Designing a minibinder against an HTH cro/C1-type domain-containing protein

The target is an HTH cro/C1-type domain-containing protein.

Target sequence: MCVVSLNTACTISGMDEWIKAIRAELARQNITQDQLAERLGYTQGAVGHWLNGRREPKLADINRMLNELGLPGLSIGGGNVEPANISPAQAPDTYPYPVISSVVAGNWAEAEEPWPLGEADEFEYSSYRGAGLCFWLLVKGDSMTAPFGDSFPDGTLVLVDTGLEALPGRLVVAKRVQDNEATFKQLVSDAGQLFLKPLNPAYQMLPIDQETKFIGVIRESRRRYY

Starting binder sequence: HHRRLRIRLRIRVQFDDDRARIELEYGGFEIEVDVEKRRRRGERVYRIEIEVEFRGQRRRLNFVVRRRNRVPIYFPFRGGQAIYIELDLPVERD

Structure prediction before any mutation:
Amino acid sequence: MCVVSLNTACTISGMDEWIKAIRAELARQNITQDQLAERLGYTQGAVGHWLNGRREPKLADINRMLNELGLPGLSIGGGNVEPANISPAQAPDTYPYPVISSVVAGNWAEAEEPWPLGEADEFEYSSYRGAGLCFWLLVKGDSMTAPFGDSFPDGTLVLVDTGLEALPGRLVVAKRVQDNEATFKQLVSDAGQLFLKPLNPAYQMLPIDQETKFIGVIRESRRRYY
Amino acid sequence: HHRRLRIRLRIRVQFDDDRARIELEYGGFEIEVDVEKRRRRGERVYRIEIEVEFRGQRRRLNFVVRRRNRVPIYFPFRGGQAIYIELDLPVERD
């Protein structure tokens, strides 16, 4: 059994935190995978197949291995759920993020709780793993349409990461108290004052006050052509 | 910005009438899921609330989906930590 080669492939494509935890604890306790299988009443080789990613165990089996090694497992605190209804998921290559309007984004900025996403019935995928929760904003109008450089015409989707810090120079989504919607602009600084700058020179910069809420920072843009 | 997926869970949702509530603790993450069947313009939808807490950081999502029986959700946390939750919802006929 070529453990080093299999471990390298599993690390790149399918590594799970429970696999790492079990492997580390087996090594620390000097227990083999087959000894663990024997302790738990599994067939010889079963633990090896699970830890190498050749077979996917049920969550109950993962918990039995964790508990046998003295590691914390899954606890069901309540509700209408049975352990058989919970299993490991396969990590996707891309993640769906909801597509929302500037009105919806503005409502989130004014909500008491930090990040109610509201209702979303359309999703777009990205391989980007956000620093915070992410969503796609549908660009409306031409205030971010520019003749040169970066340009975000009407109908562009921009991926907003709510965990990134709004800093001068970055493309941001913000909600000003006086506006009914969130706005997508470039954050700029001039003489110590912050402004929301449209990339379309036909539009005026918007001043920022202390009650302006930054929603997030643009990470991607996407347009589909026919 | 690299994040490690600490936990990857698939949860098959079981309803009691129009409601499903799930409370889990795994790998130091406290996970609360509440799913409610609703009708919107005569169409069956699911209202989903998910709250995940890890080391004093709380992430809360509240959204509605339709025409989906599998809802993938990515939860990032500070310190390069993240989890992935996949809700498996029953397919409803109109």
């Amino acid at each position: 059994m070529c453990v080093v080669s299999l471990n390298t492939a599993c690390t790149i494509s399918g590594m799970d935190e429970w696999i790492k935890a079990i492997r580390a604890e087996l090594a620390r306790q000097n227990i083999t995978q087959d000894q663990l299988a024997e302790r738990l009443g599994y067939t010889q080789g079963a633990v090896g197949h699970w830890l190498n990613g050749r077979r996917e165990p049920k969550l109950a089996d993962i918990n039995r291995m964790l508990n046998e090694l003295g590691l914390p497992g899954l606890s069901i605190g309540g509700g209408n759920v049975e352990p058989a209804n919970i299993s490991p998921a396969q990590a996707p290559d891309t993640y769906p993020y909801p597509v929302i309007s500037s009105v919806v984004a503005g409502n989130w900025a004014e909500a008491e709780e930090p990040w109610p996403l509201g209702e979303a019935d359309e999703f777009e995928y990205s391989s980007y793993r956000g620093a915070g929760l992410c969503f796609w904003l549908l660009v409306k109008g031409d205030s971010m349409t520019a003749p040169f450089g970066d340009s975000f015409p009407d109908g562009t989707l921009v991926l907003v990461d709510t965990g990134l810090e709004a800093l001068p120079g970055r493309l941001v989504v913000a909600k000003r108290v006086q506006d009914n919607e969130a706005t997508f602009k470039q954050l700029v600084s001039d003489a110590g004052q912050l402004f929301l700058k449209p990339l379309n020179p036909a539009y005026q910069m918007l001043p920022i006050d202390q009650e302006t809420k930054f929603i997030g920072v643009i990470r991607e843009s996407r347009r589909r052509y026919y | 910005h690299h994040r490690r997926l600490r936990i990857r869970l698939r949860i098959r949702v079981q309803f009691d009438d129009d409601r499903a509530r799930i409370e889990l603790e795994y790998g130091g993450f406290e996970i609360e899921v509440d799913v409610e069947k609703r009708r919107r313009r005569g169409e069956r939808v699911y209202r989903i609330e998910i709250e995940v807490e890890f080391r004093g950081q709380r992430r809360r999502l509240n959204f509605v989906v339709r025409r989906r029986n599998r809802v993938p959700i990515y939860f990032p946390f500070r310190g390069g930590q993240a989890i992935y939750i996949e809700l498996d919802l029953p397919v409803e006929r109109d």

Nothing here is measured: every structure and every outcome is a computed prediction.

Trial 1. Problem: The starting design is our first reference. In its second strand, Glu23 lies against target Gly77 and Gly78 and forms backbone hydrogen bonds with them. How does predicted affinity change with Glu23Leu? Solution: Predicted affinity holds steady, and the reference stays. Leucine makes the same contacts, probably because backbone pairing here asks little of the side chain.

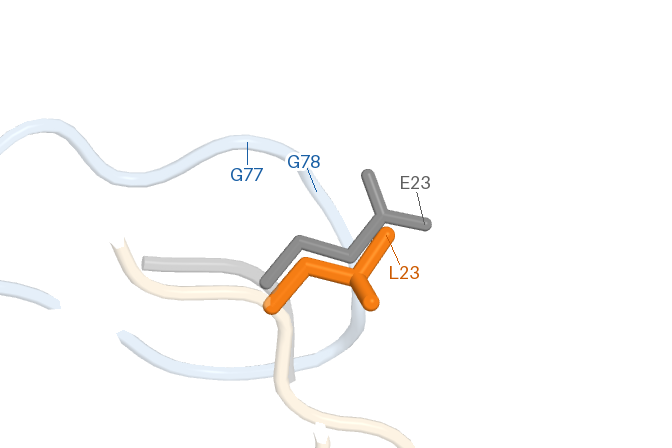
Glu23Leu beside target Gly77 and Gly78, with the old side chain gray, the new one orange and target residues blue. The close-ups each come from a single predicted structure, whose polar contacts are dashed; only those that persist from model to model count as bonds in the text.

Trial 2. Problem: Ala82, in binder strand 7, has no lasting contact with the target. Is the Ala82Asp version predicted to bind better than the reference? Solution: Yes, it is the better predicted binder and becomes the reference. Asp82 grazes target Tyr95 and Arg129, whose positive charge may attract it. The binder shifts: its Phe63 and Val64 engage target Ala120 and its Arg66 gains a backbone hydrogen bond to target Asp121, while its Arg3 loses contacts with target residues 129 to 131.

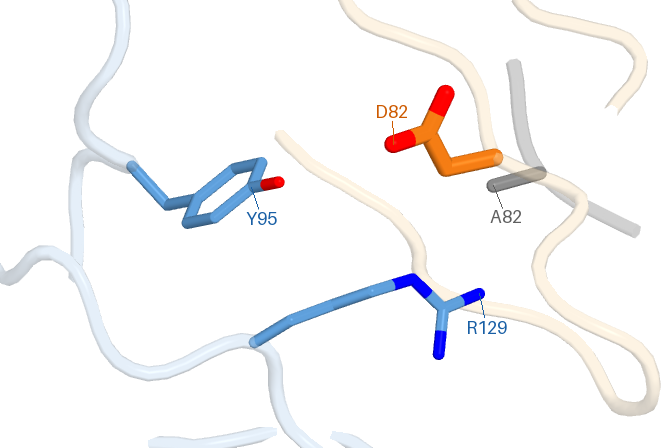
Ala82Asp with target Tyr95 and Arg129.

Trial 3. Problem: Ile11, in binder strand 1, only brushes target Asn85. What does Ile11Glu do to the modelled interaction? Solution: It loosens the modelled interaction greatly, so Ile11 stays. The variant cannot be placed reliably on the target. One possibility is that a charge in place of a hydrophobic, strand-favoring residue unsettles the binder's first strand.

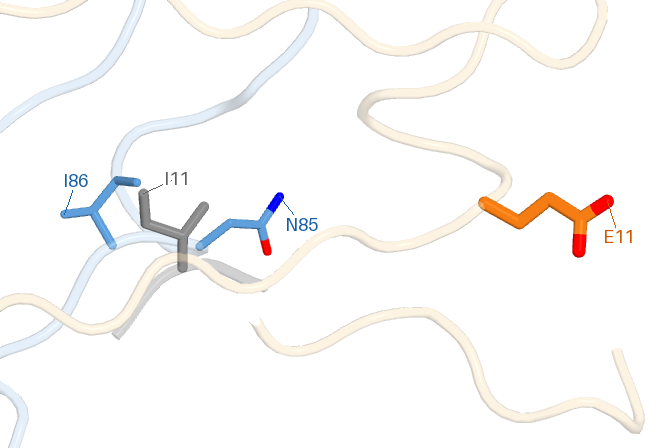
Ile11Glu overlaid on the earlier pose, with target Asn85 and Ile86.

Trial 4. Problem: In the binder's loops, Phe15 lightly contacts target Asn80, and Arg66 makes a backbone hydrogen bond to target Asp121. Do Phe15Tyr and Arg66Ala together improve predicted binding? Solution: No, the variant is predicted to bind worse and is dropped. Ala66 keeps the backbone bond, but Tyr15 has no stable contact. The binder moves, losing some hydrogen bonds to target Gly78 and Asn80. That loss may explain the decline, though either mutation could be responsible.

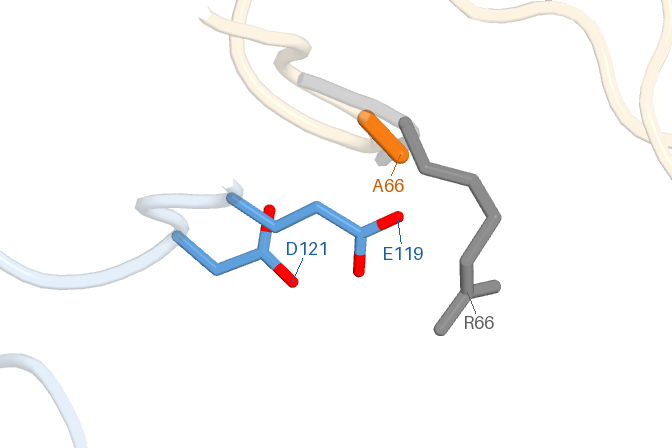
Arg66Ala with target Glu119 and Asp121.

Trial 5. Problem: Binder loop residue Arg68 hydrogen-bonds to the backbone of target Asp121 and rests on target Phe123. Phe77, in binder strand 6, makes a backbone hydrogen bond to target Arg129. What are Arg68Ile and Phe77Gln likely to do to binding? Solution: They are predicted to diminish it sharply, and neither is kept. No dependable complex emerges. Isoleucine cannot make arginine's side-chain hydrogen bond, and glutamine lacks a ring that might support the fold, but these possible causes cannot be separated.

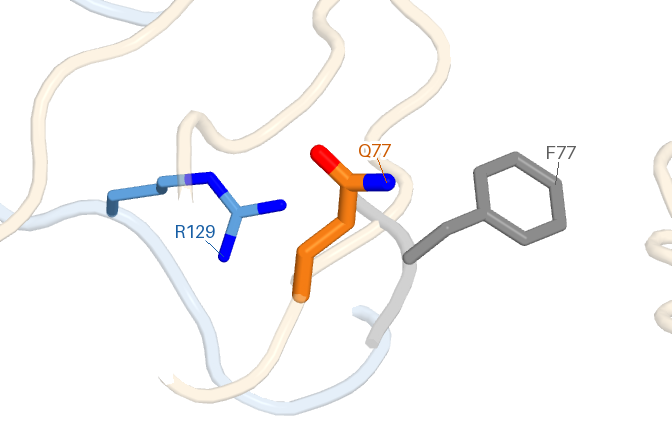
Phe77Gln overlaid on the earlier pose, with target Arg129.

Trial 6. Problem: Glu25, in binder strand 2, just reaches target Ser75. If the binder carried Glu25Thr, would predicted binding get stronger? Solution: No, it is predicted to weaken instead, so Glu25 remains. Thr25 pairs its backbone with target Ser75, and threonine usually suits strands, so the contacts do not explain this result.

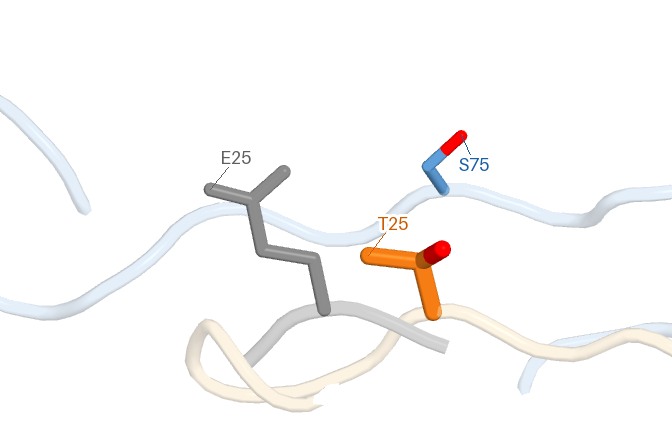
Glu25Thr with target Ser75.

Trial 7. Problem: Binder Arg68 still reaches from its loop to target Phe123 and the backbone of target Asp121. How does predicted affinity respond to Arg68Lys? Solution: Predicted affinity falls, and the reference stands. Lys68 hydrogen-bonds to target Tyr125 instead. Binder Phe63 gains contact with target Phe123, while binder Phe77 loses its bond to target Arg129. Since the charge is unchanged, arginine's reach and flat guanidinium group probably matter, which also fits trial 5.

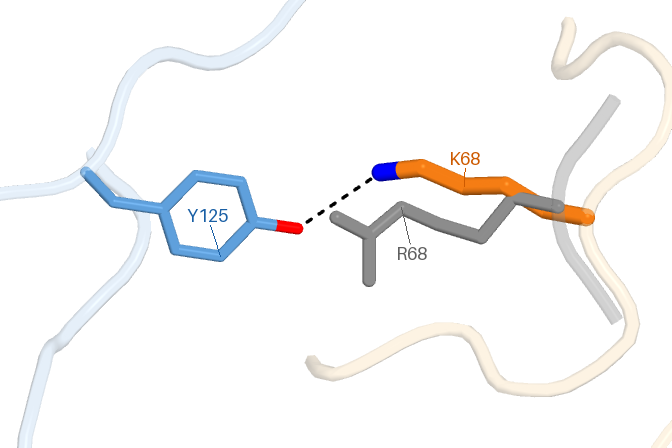
Arg68Lys with target Tyr125, the old binder overlaid on the new pose.

Trial 8. Problem: Tyr74, in binder strand 6, sits against target Tyr95, Pro96 and Tyr97. Is the Tyr74Phe version a better predicted binder than the reference? Solution: Yes, it is predicted to bind better and is carried forward. Phe74 retains those neighbors and adds target Arg129. Removing the hydroxyl may let the ring settle among aromatic and proline side chains without the cost of burying a polar group.

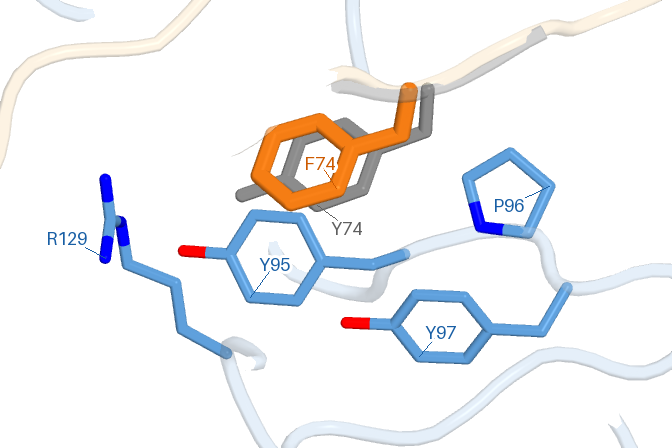
Tyr74Phe with target Tyr95, Pro96, Tyr97 and Arg129.

Trial 9. Problem: Ile7, in binder strand 1, has no persistent target contact, while Pro76, in binder strand 6, lies against target Gly130 and Gly132. What do Ile7Thr and Pro76Met do to the modelled interaction? Solution: They loosen it severely in the prediction and are discarded. The variant has no trustworthy placement. Threonine may weaken the binder's own packing, or methionine may crowd the glycine-rich target loop; this trial cannot tell which.

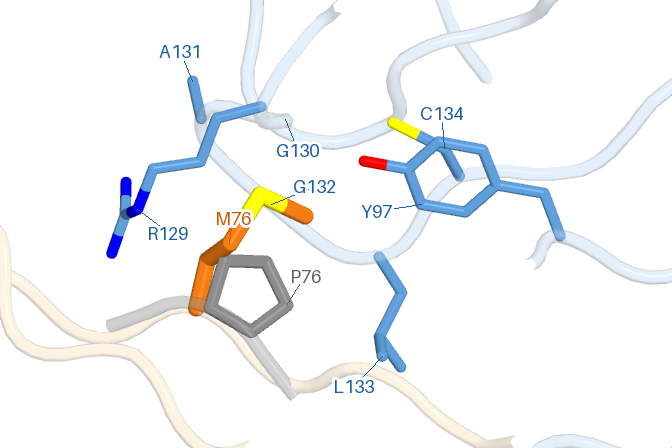
Pro76Met overlaid on the earlier pose, with target Tyr97 and Arg129 through Cys134.

Trial 10. Problem: Arg6, in binder strand 1, hydrogen-bonds to target Tyr95, and Arg59, in binder strand 5, leans on target Leu133. Do Arg6Met and Arg59Leu raise predicted binding? Solution: No, predicted binding is worse, and the reference is unchanged. Leu59 still meets target Leu133. Met6 contacts target Ala91 and Pro92 and takes over backbone pairing with target Ala89 from binder Arg8. The binder shifts and loses bonds to target Asn80. This suggests a displaced first strand, although neither mutation is tested alone.

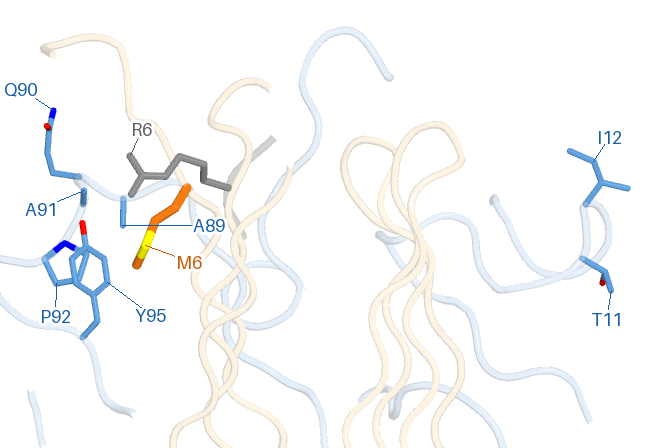
Arg6Met with target Ala89 through Pro92 and Tyr95.

Trial 11. Problem: Arg10, in binder strand 1, pairs with the backbone of target Ser87 and touches target Ala89. Tyr84, in binder strand 7, contacts target Ala89 and Pro96. What are Arg10Met and Tyr84His likely to do to binding? Solution: They are predicted to enhance it, and both enter the reference. Met10 preserves the old contacts, while His84 lies against target Pro92 and Tyr95. Binder Arg6 gains a salt bridge with target Asp93, and binder Arg8 meets target Gln90. The smaller side chains may accommodate this target loop better, but the credit belongs to the pair.

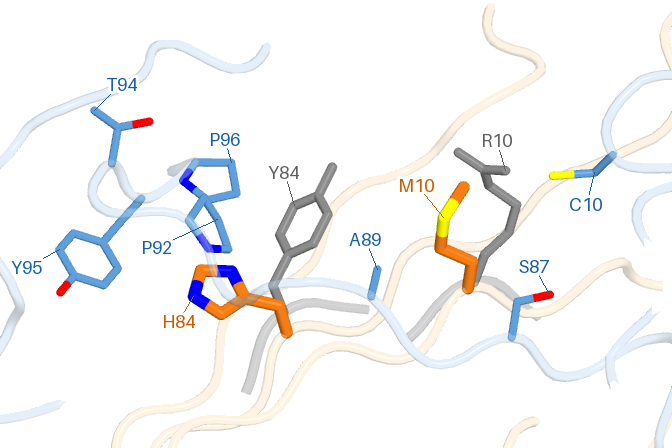
Arg10Met and Tyr84His with target Ser87, Ala89, Pro92, Tyr95 and Pro96.

Trial 12. Problem: Leu9, in binder strand 1, makes only glancing contact with target Ile86, Ser87 and Pro88. With Leu9Ala, would predicted binding get stronger? Solution: No, it is expected to weaken, so Leu9 stays. Ala9 skims target Asn85 and Ile86, the binder repositions, and its Arg8 loses target Ala89 and Gln90. Leucine's bulk probably helps seat the strand despite its light contacts.

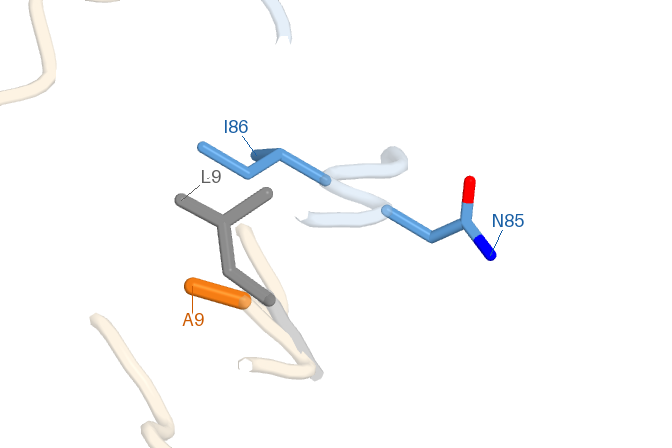
Leu9Ala with target Asn85 and Ile86, the old binder overlaid on the new pose.

Trial 13. Problem: Binder Arg6 touches target Ala91, bonds to the backbone of target Pro92 and forms a salt bridge with target Asp93. Binder Leu9 grazes target Ile86 through Pro88. How does predicted affinity change with Arg6Phe and Leu9Ala? Solution: Predicted affinity falls steeply, and both are dropped. Phe6 lies against target Ala89, Ala91 and Pro92, and Ala9 against target Ile86. The strand slips by two residues: binder Phe6, Arg8 and Met10 now pair with target Ala89, Ser87 and Asn85, respectively. The fall exceeds that of Leu9Ala alone, suggesting that Arg6's polar contacts help hold the alignment.

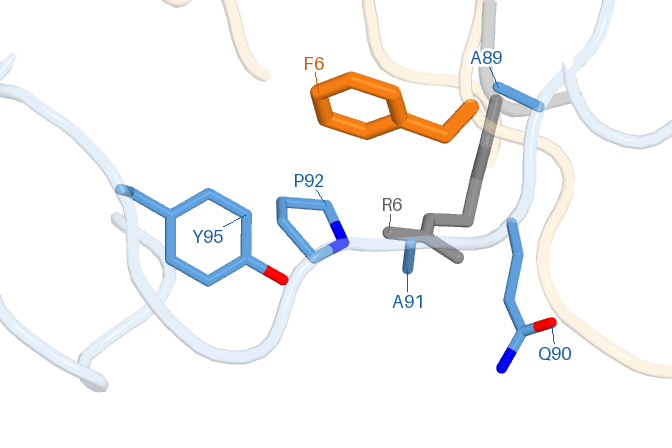
Arg6Phe with target Ala89 through Pro92 and Tyr95, the old binder overlaid on the new pose.

Trial 14. Problem: Asn62, in binder strand 5, touches target Pro114 and Pro116 and pairs with the backbone of target Trp115 and Leu117. Binder Leu9 still skims target Ile86 through Pro88. Is a version with Leu9Ala and Asn62Gln predicted to beat the reference? Solution: No, it is a poorer predicted binder and is set aside. Gln62 keeps the old contacts, but Ala9 has no consistent partner. As the binder shifts, its Arg6 loses the salt bridge and its Arg8 loses target Ala89. The resemblance to trial 12 points to Leu9Ala.

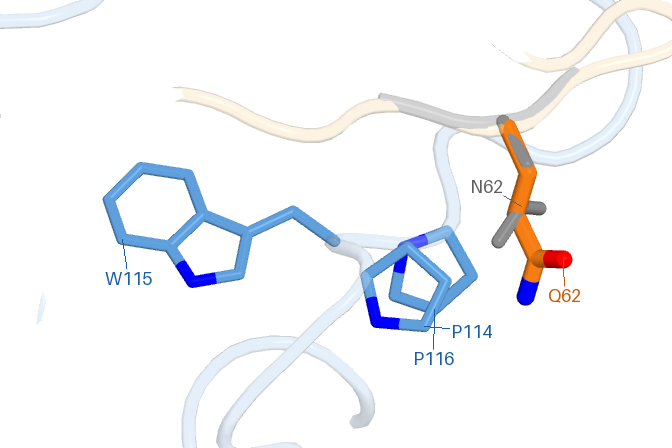
Asn62Gln with target Pro114, Trp115 and Pro116, the old binder overlaid on the new pose.

Trial 15. Problem: Binder Arg6 engages target Ala91 through Asp93, and binder Asn62 runs along target Pro114 through Leu117. What do Arg6Phe and Asn62Gln do to the modelled interaction? Solution: The modelled interaction becomes much looser, so the reference stays. Phe6 touches target Ala91 and Pro92 without arginine's polar bonds, and Gln62 retains only target Pro114. The binder moves, and its Arg8 again loses target Ala89 and Gln90. A dislodged first strand is a plausible cause, though the lost pairing at binder position 62 may contribute.

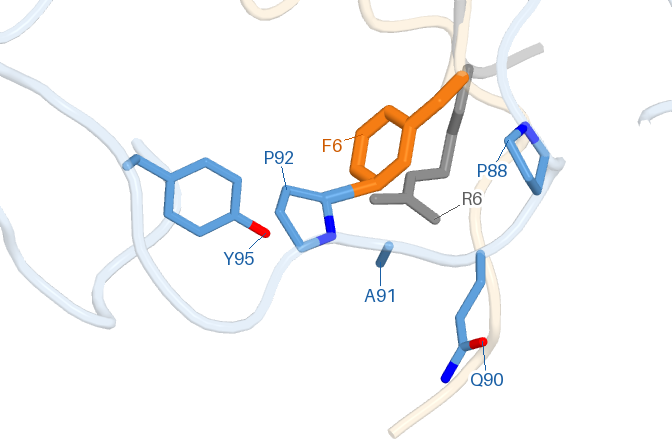
Arg6Phe with target Pro88, Gln90, Ala91, Pro92 and Tyr95, the old binder overlaid on the new pose.

Trial 16. Problem: Consider binder Asn62 alone, still alongside target Pro114 through Leu117. Does Asn62Gln improve predicted binding? Solution: No, predicted binding stays about the same, and Asn62 is retained. Gln62 loses target Pro116 but keeps target Pro114 and the backbone pairing, which probably matters more. Binder Asp82 also settles against target Arg129. This implicates Arg6Phe as the main liability in trial 15.

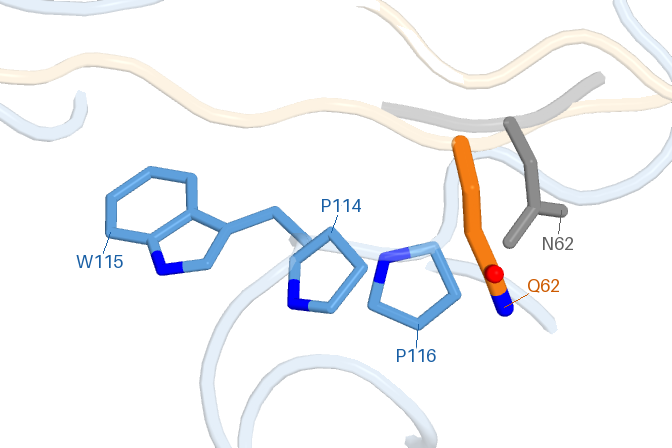
Asn62Gln with target Pro114, Trp115 and Pro116.

Trial 17. Problem: Asp88, in binder strand 7, makes no regular contact with the target. What is Asp88Ile likely to do to binding? Solution: Little or nothing, the prediction says, and it is not adopted. Ile88 also stays off the interface, which probably explains the tolerance. Elsewhere, binder Asp16 meets target Asn80, and binder Gln14 loses its packing against target Asn85.

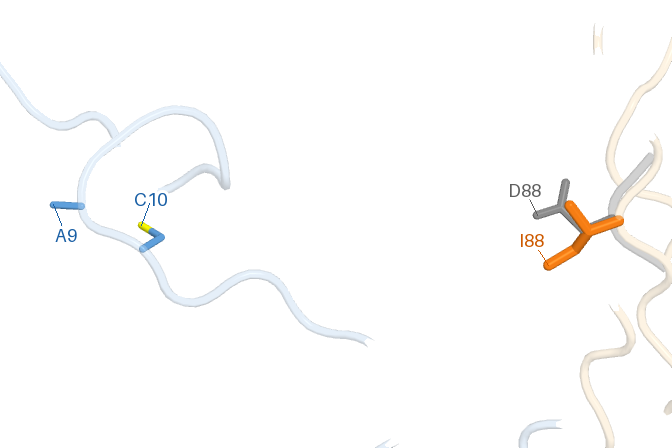
Asp88Ile with target Ala9 and Cys10.

Trial 18. Problem: Arg59, in binder strand 5, rests on target Leu133, and Ile73, in binder strand 6, on target Phe123. If the binder carried Arg59Leu and Ile73Leu, would predicted binding get stronger? Solution: Yes, it is predicted to strengthen, and both are kept. Each leucine retains its predecessor's partner. Binder Leu9 closes onto target Ile86, while binder Asn62 loses target Pro116. Leucine may fit these hydrophobic partners better, but neither mutation is isolated. Arg59Leu also appears in trial 10, so Arg6Met looks the likelier cause of that decline.

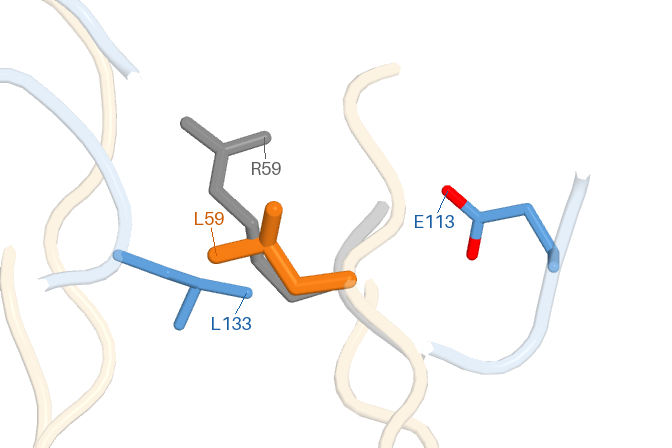
Arg59Leu with target Glu113 and Leu133.

The best design overall comes from trial 18 and carries Arg10Met, Arg59Leu, Ile73Leu, Tyr74Phe, Ala82Asp and Tyr84His. It is predicted to bind far better than the starting design, and its interface is modelled with confidence.

Final binder sequence: HHRRLRIRLMIRVQFDDDRARIELEYGGFEIEVDVEKRRRRGERVYRIEIEVEFRGQRLRLNFVVRRRNRVPLFFPFRGGQDIHIELDLPVERD

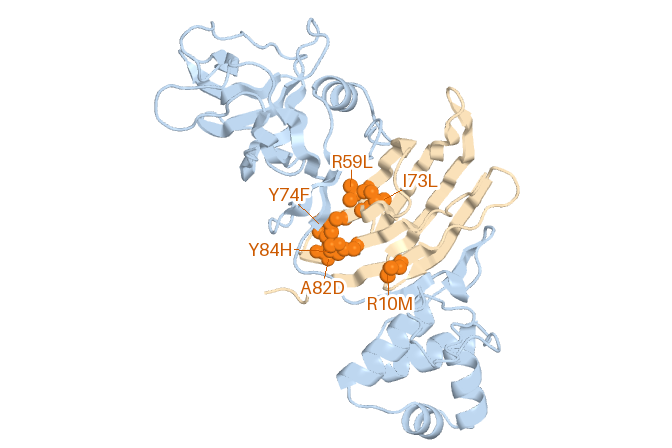
The whole final complex, with the target pale blue, the binder pale orange and side chains that differ from the start as orange spheres.

The predictions favor a binder that pairs its backbone with several stretches of the target. Binder positions 8, 10 and 12 pair with target Ala89, Ser87 and Asn85. Binder positions 21, 23 and 25 follow target Asn80 back to Ser75, and binder positions 60, 62 and 64 follow target Trp115 through Ala120. Some of these side chains can vary, as Glu23Leu and Asn62Gln show.

Around that framework, the predictions favor nonpolar packing: binder Phe74 against target Tyr95 through Tyr97, and binder Leu9 and Ile11 against target Ile86. Binder Leu59 and Leu73 are favored together, on target Leu133 and Phe123, as are binder Met10 and His84, near target Ala89 and Pro92. Charged residues suit specific places: binder Arg6 forms a salt bridge with target Asp93, binder Asp82 forms one with target Arg129, and arginine is preferred to lysine at binder position 68, beside target Asp121 and Phe123.

The predictions disfavor shrinking binder Leu9 to alanine, putting glutamate at position 11 or threonine at 25, and probably making position 6 hydrophobic. Phe15Tyr with Arg66Ala, Arg68Ile with Phe77Gln, and Ile7Thr with Pro76Met are disfavored as pairs. Most consistently, they favor keeping the binder's first strand aligned with the target, where even a lightly touching side chain can matter.